Researcher: The target is a GIY-YIG nuclease family protein from Bacteroidota: MLTKNIKWYEPTELYVLTVNEYIKFGISSNWLRRQREYEIELEGEPFTKVHSINYSYRWQAELIEQILKWRLRKWAVSGRHEWIKHLQVQNVLDCLNQIREVIEEEFDRHYHIHNYGDDRYDWYKQIANGYFYDGE
The starting minibinder is: YDLSISEETLFKMYEEIGETPEIQAYQKGERDLTEDELKKYKEDMIRPIRILALKFLKKLDEKDKKKKNQ

The two are predicted to dock like this:
């Protein structure tokens, strides 16, 4: 049996925004839809996407985001851990790059082969190319 | 949380989250989840990621000490 949780394997973007004095990071499998949500949520307040990283799989983007939240927690807004104050964009990007250098080595796709057979790469390629949920 | 759980087991947990018929139907857009079902789904989705993140934080802390060592 292939995956029962195809949302984890959809292509996903990790993005970094500036919103006034804040830096907000997040992930999305559909930036255009997420952008419209921000336009509504921010009630016309301007925001700019200053960085973007495309990951093949949502679980990869989620992992990087969770570690980034932890590493930047001292500058996080209370109760909104992906909203950062009192740092410059470059400080956040430097932290992100440090995480990527260590953690992307650990993106060993072979773990899924042990669970789902020898053709894991072809299976993921079919899923990633053929079907995406926009269910954030 | 049990940080001794292997990475292989954590990836299996990612896969098994979708085994429930209501989650399968939800992923296809055939059915909505109740608020309780949605809360559980979100908690299940993030749990193995948080365990994995905790395992990797030690590697990051050691790398930071290396860069700051003078």
Where does it sit?

Modeller: Binder helix 3 lies along a largely hydrophobic target surface that includes W59, L63, I67, W70, V102 and I103. Binder helices 1 and 2 reach the target's N-terminal loop, around T3 to Y9. Every structure and outcome here is predicted, not measured. Each variant is compared with the parent, the best design so far.

Researcher: Is F11H+E15V+F56W+L60V worth synthesizing for tighter binding?

Modeller: No, it is predicted to bind worse. In the parent, F11 rests on target W59, E15 hydrogen-bonds to target T3 and Y9, and F56 and L60 flank target I103. The variant has no reliable pose, so I can only infer that lost hydrogen bonds or altered packing hurt.

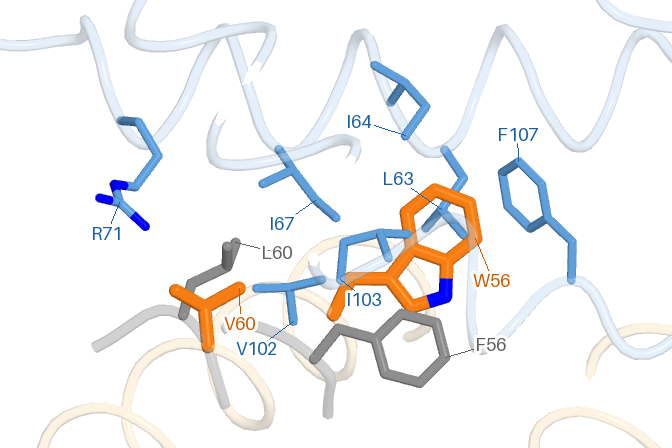
F56W and L60V overlaid on the parent's pose near target L63, V102 and I103, with old side chains gray, new ones orange and target residues blue. The close-ups each come from a single predicted structure, whose polar contacts are dashed; the text counts only contacts that most of the models share.

Researcher: Would F11D+Q27I lose its grip?

Modeller: Yes, its predicted grip loosens, and its position becomes uncertain. Aspartate replaces an aromatic ring with a charge beside target W59, while isoleucine cannot make Q27's hydrogen bond to the backbone of target K4.

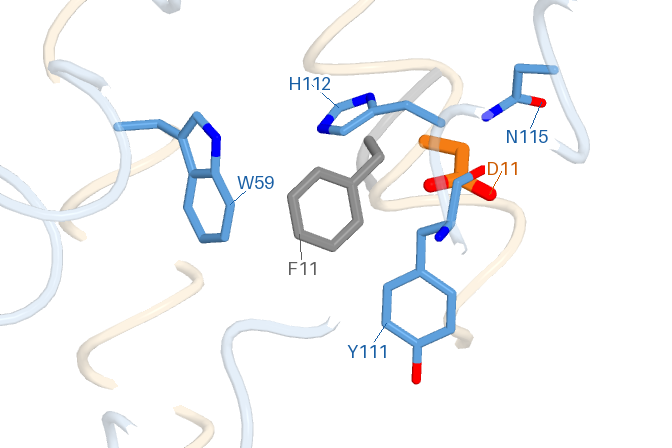
F11D overlaid on the parent's pose near target W59 and Y111.

Researcher: E15K+Q24K+Q27I+F56L would impair recognition. True?

Modeller: True, as modelled, and no clear pose emerges. The first three substitutions change side chains that hydrogen-bond to the target's loop, and the new lysines may be repelled by target K4 and K7. Leucine also offers target L63 and I103 less surface than F56.

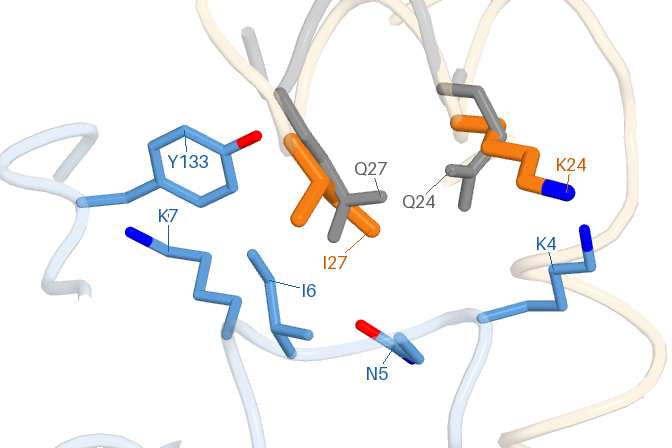
Q27I and Q24K overlaid on the parent's pose near target K4 to K7.

Researcher: Is Q24E+L57A+L60M+D64N worth making?

Modeller: No, predicted binding is weaker, with no dependable placement. Glutamate lacks Q24's hydrogen-bond donor, alanine shortens L57's reach toward target W70, methionine reshapes L60's packing, and asparagine gives up D64's salt bridge with target R71. Any could contribute.

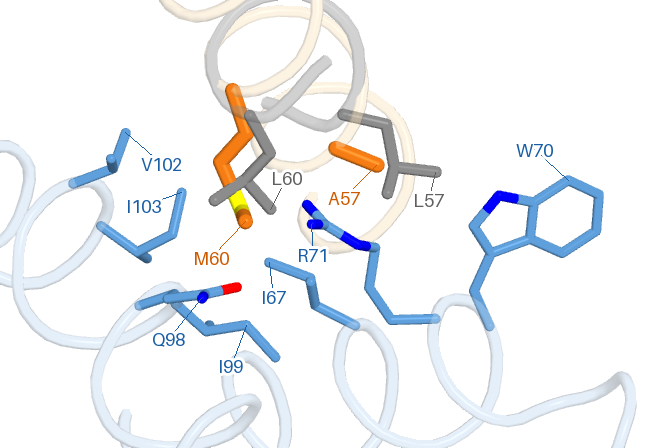
L60M and L57A overlaid on the parent's pose near target W70, I99 and V102.

Researcher: Would Y14F+E15Q+K28N+F56M lose its hold?

Modeller: Yes, the modelled hold slackens and the pose is unresolved. Phenylalanine keeps the ring that Y14 lays on target W8, glutamine can still hydrogen-bond, and K28 has no steady partner. Losing F56's ring is one possibility, but the contacts don't settle it.

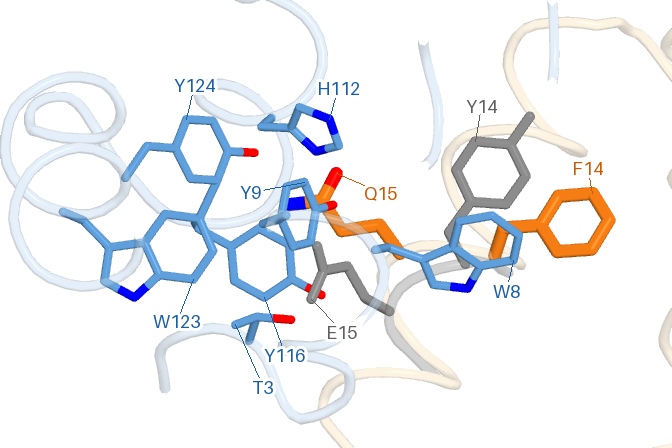
E15Q and Y14F overlaid on the parent's pose near target T3, W8 and Y9.

Researcher: Q24K+Q27I would impair recognition. True?

Modeller: True, predicted recognition suffers, leaving no trustworthy pose. Both parent glutamines hydrogen-bond to the backbone of target K4. This pair is harmful without E15K or F56L, perhaps because neutral amides suit that lysine-bearing loop.

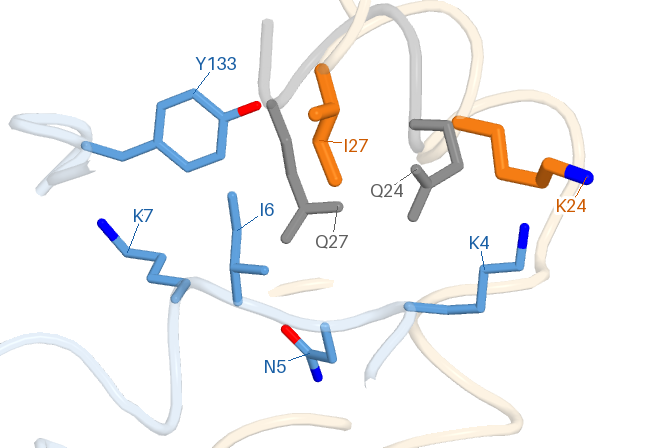
Q27I and Q24K overlaid on the parent's pose near target K4, N5 and I6.

Researcher: Is Q27I+K28E a candidate for tighter binding?

Modeller: No, it is expected to bind worse and has no settled pose. Since K28 makes no steady target contact, suspicion falls on Q27's lost hydrogen bond, although the charge reversal could matter too.

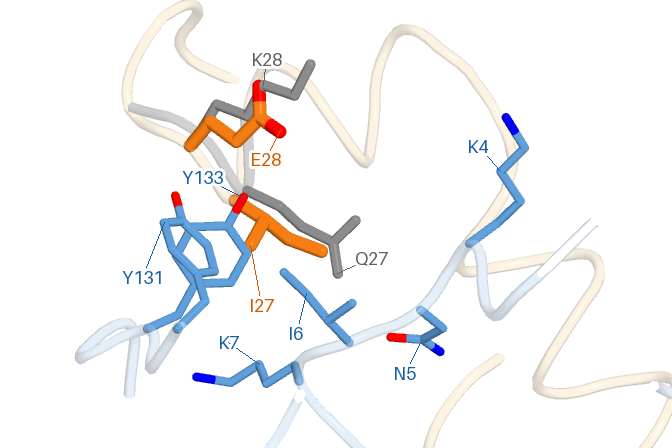
Q27I and K28E overlaid on the parent's pose near target K4, K7 and Y133.

Researcher: Would F11M+D61W loosen the grip?

Modeller: Yes, the computed grip weakens, with no convincing pose. Methionine is hydrophobic but lacks the flat face F11 presents to target W59. D61 only grazes target R71, and tryptophan may be too bulky there.

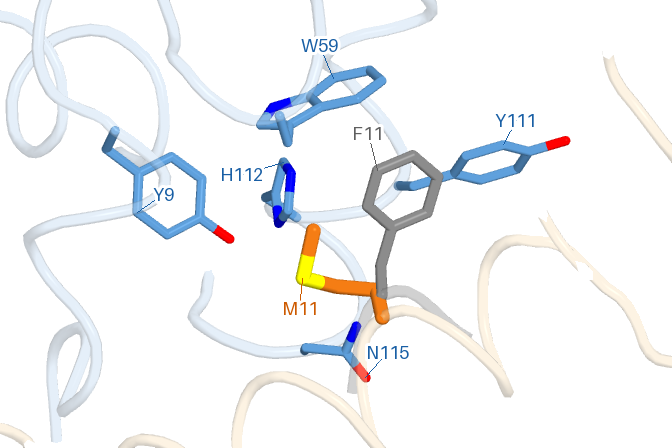
F11M overlaid on the parent's pose near target Y9 and W59.

Researcher: E8A+Y14I+K42H+I46Y would impair recognition. True?

Modeller: Not true; predicted recognition improves greatly, and this becomes the parent. Y14 touched target N5 and W8, whereas I14 nestles against target W8, Y9 and W59. I46 met target Q66, whereas Y46 covers target I6, W8 and E62.

Positions 8 and 42 previously had no steady partners. Now A8's backbone hydrogen-bonds to target Y124, and H42 lies against target L2, T3 and I6, hydrogen-bonding to that threonine's backbone. The binder shifts, so Y26 and Y41 gain hydrogen bonds to the target loop's backbone, while E15 leaves target T3 and E19 leaves target K4. Fuller packing around the loop plausibly helps, but no single substitution can take the credit.

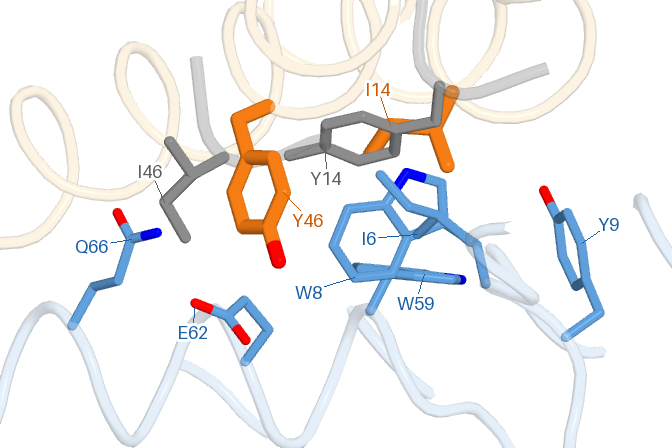
I46Y and Y14I beside target I6, W8, Y9, W59 and E62.

Researcher: Is L10M+F11M+Y41D+A53S worth synthesizing?

Modeller: No, it is predicted to bind far worse and cannot be placed reliably. L10 has no steady contact, but F11 now meets target W59, E106 and H110, Y41 meets target I6, and A53 meets target I67. Removing two rings and adding polarity probably undermines that packing.

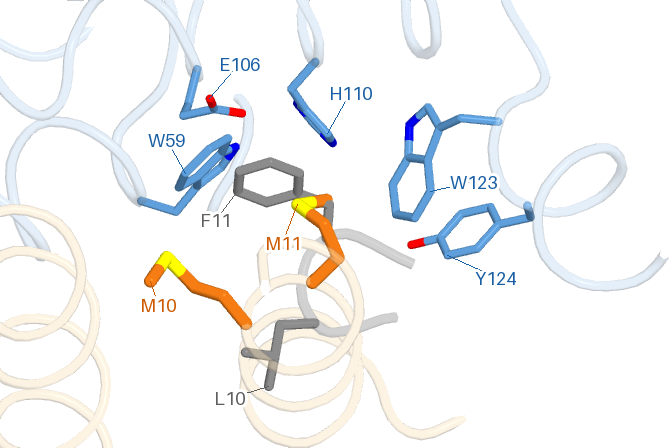
F11M and L10M overlaid on the parent's pose near target W59, E106 and H110.

Researcher: Would Y26E+Y41F+M45Y+D61F lose its grip?

Modeller: Yes, the predicted grip loosens sharply, without a clear pose. Both tyrosines lose the hydroxyls available for bonding to the backbone of target K4 and I6. A rigid ring may fit target I6 and W8 less well than flexible M45, and D61's salt bridge with target R71 is also removed.

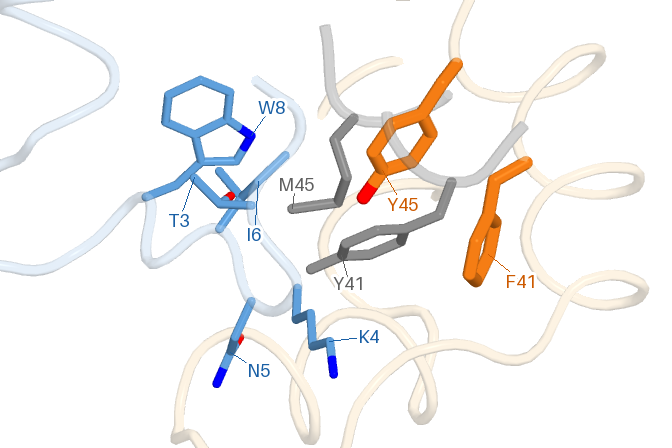
M45Y and Y41F overlaid on the parent's pose near target I6 and W8.

Researcher: Y41I+A53D would impair recognition. True?

Modeller: True, modelled recognition falls steeply, and the placement is uncertain. Isoleucine cannot supply Y41's hydroxyl to the backbone of target I6. Aspartate puts a charge where A53 touches target I67, and burying one is usually costly.

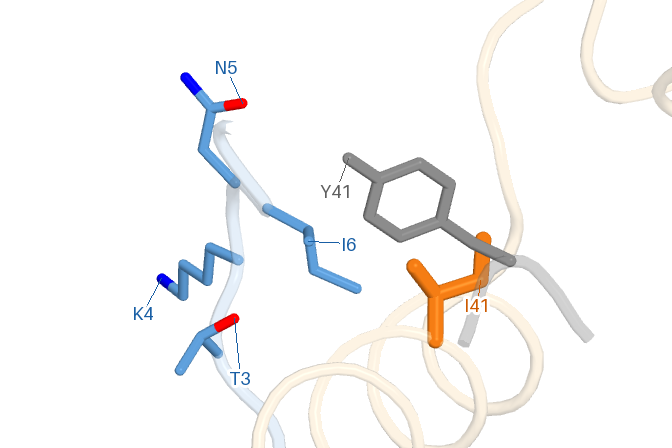
Y41I overlaid on the parent's pose near target N5 and I6.

Researcher: Is K12F+Y46F+L52Y+L60T worth making?

Modeller: No, expected binding is much weaker, with no credible pose. K12 lies against target Y124, and Y46 loses its hydroxyl near target E62. Tyrosine may crowd L52's spot on target L63, while threonine is smaller and more polar than L60 against target I99 and V102.

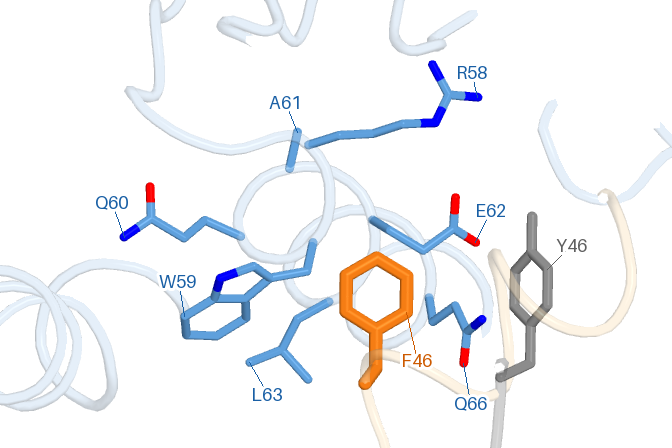
Y46F overlaid on the parent's pose near target E62 and Q66.

Researcher: Would F11N+K63Y lose its hold?

Modeller: Yes, the predicted hold is far looser and the pose unresolved. Small, polar asparagine is unlikely to replace F11's packing on target W59 and H110, and tyrosine cannot keep K63's salt bridge with target E101.

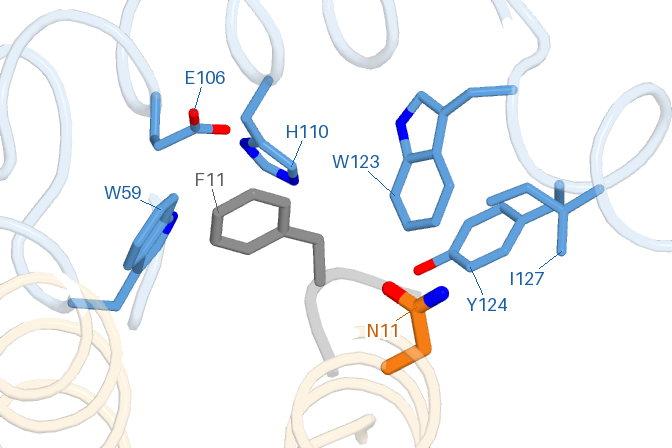
F11N overlaid on the parent's pose near target W59, E106 and H110.

Researcher: L38A+D61L would impair recognition. True?

Modeller: Not true; predicted recognition improves greatly, making this the parent. L38 lay against target L2, while A38 just brushes target T3. L61 only grazes target R71, giving up D61's salt bridge.

Those local losses don't explain the gain, but the binder shifts again. F11 reaches target F107, and the backbones of I14 and G18 hydrogen-bond to target Y9. Y41 leaves target I6, so its earlier hydrogen bond appears dispensable in this pose. The smaller alanine may let the loop settle differently, though neither substitution is tested alone.

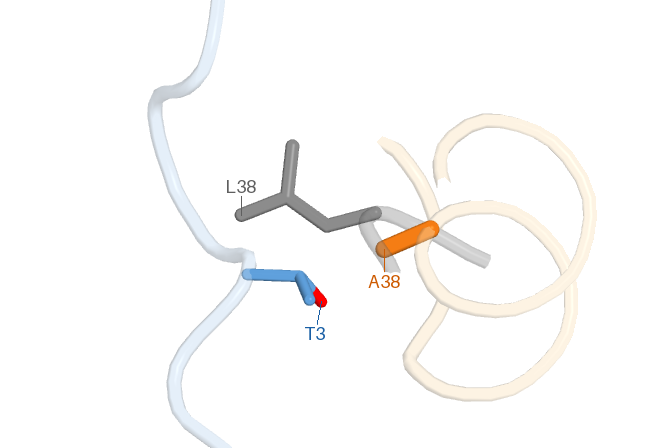
L38A near target T3, with the previous binder overlaid on the new pose.

Researcher: Is E19W+D64F worth synthesizing?

Modeller: No, it is predicted to bind far worse. E19 hydrogen-bonded to and lay against target H114, whereas W19 finds no steady partner. F64 trades D64's salt bridge with target R71 for packing on target Q98. The binder shifts, separating I23 and Y41 from target Y9 and breaking Q27's bond to the backbone of target W8. These polar edge sites seem poorly suited to large rings.

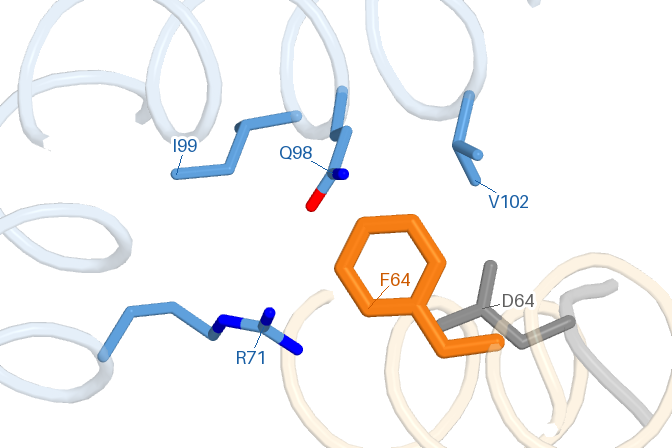
D64F beside target R71, Q98, I99 and V102.

Researcher: Would Q27L+F56L lose its grip?

Modeller: Yes, the computed grip weakens greatly, leaving no reliable pose. Leucine cannot reproduce Q27's hydrogen bond to the backbone of target W8. At 56, it probably underfills the space among target L63, I67, V102, I103 and E106.

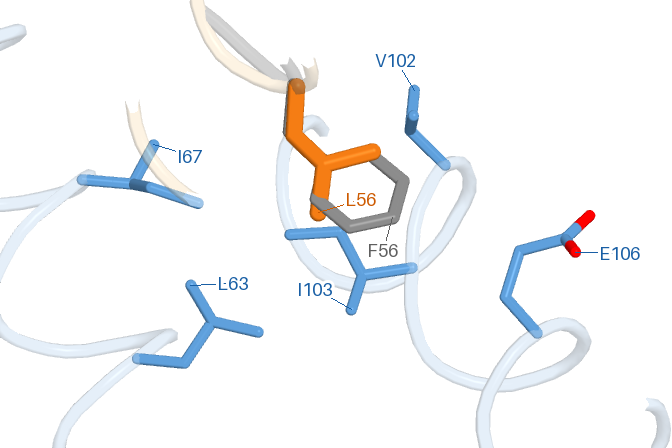
F56L overlaid on the parent's pose near target L63, I67 and I103.

Researcher: Which design is best overall?

Modeller: The one carrying E8A+Y14I+L38A+K42H+I46Y+D61L, with a confidently modelled interface and far better predicted binding than the start: YDLSISEATLFKMIEEIGETPEIQAYQKGERDLTEDEAKKYHEDMYRPIRILALKFLKKLLEKDKKKKNQ

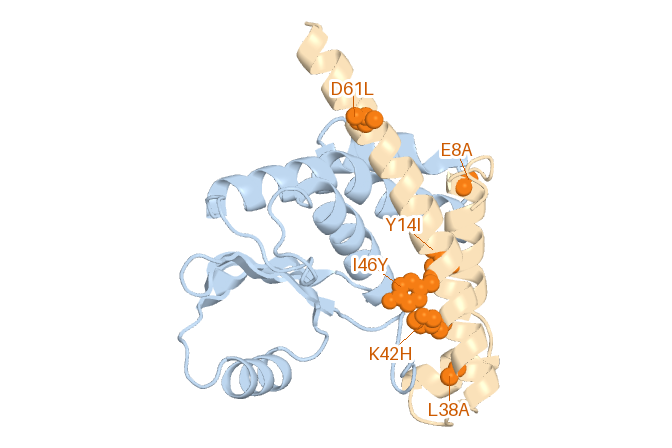
The final complex, with the target pale blue, the binder pale orange and side chains differing from the start as orange spheres.

Researcher: What does this target want from a binder?

Modeller: The predictions favor a hydrophobic core with polar edges. On the binder, that means phenylalanine at 11 against target W59 and F107, and at 56 against target L63 and I103. Aliphatic I49, L52, L57 and L60 line the target's helices, while I14, I23, Y41 and M45 gather around target Y9.

At the edges, they favor Y26 and Q27 hydrogen-bonding to the target loop's backbone, E19 meeting target H114, and K63 and D64 pairing with target E101 and R71. Not every contact needs keeping, as the substitutions at binder positions 38 and 61 show.

They disfavor replacing binder F11 or F56, making 27 hydrophobic, making 53 polar, or putting large rings at 19, 61, 63 or 64. Because substitutions always come in groups, each of these preferences remains an inference.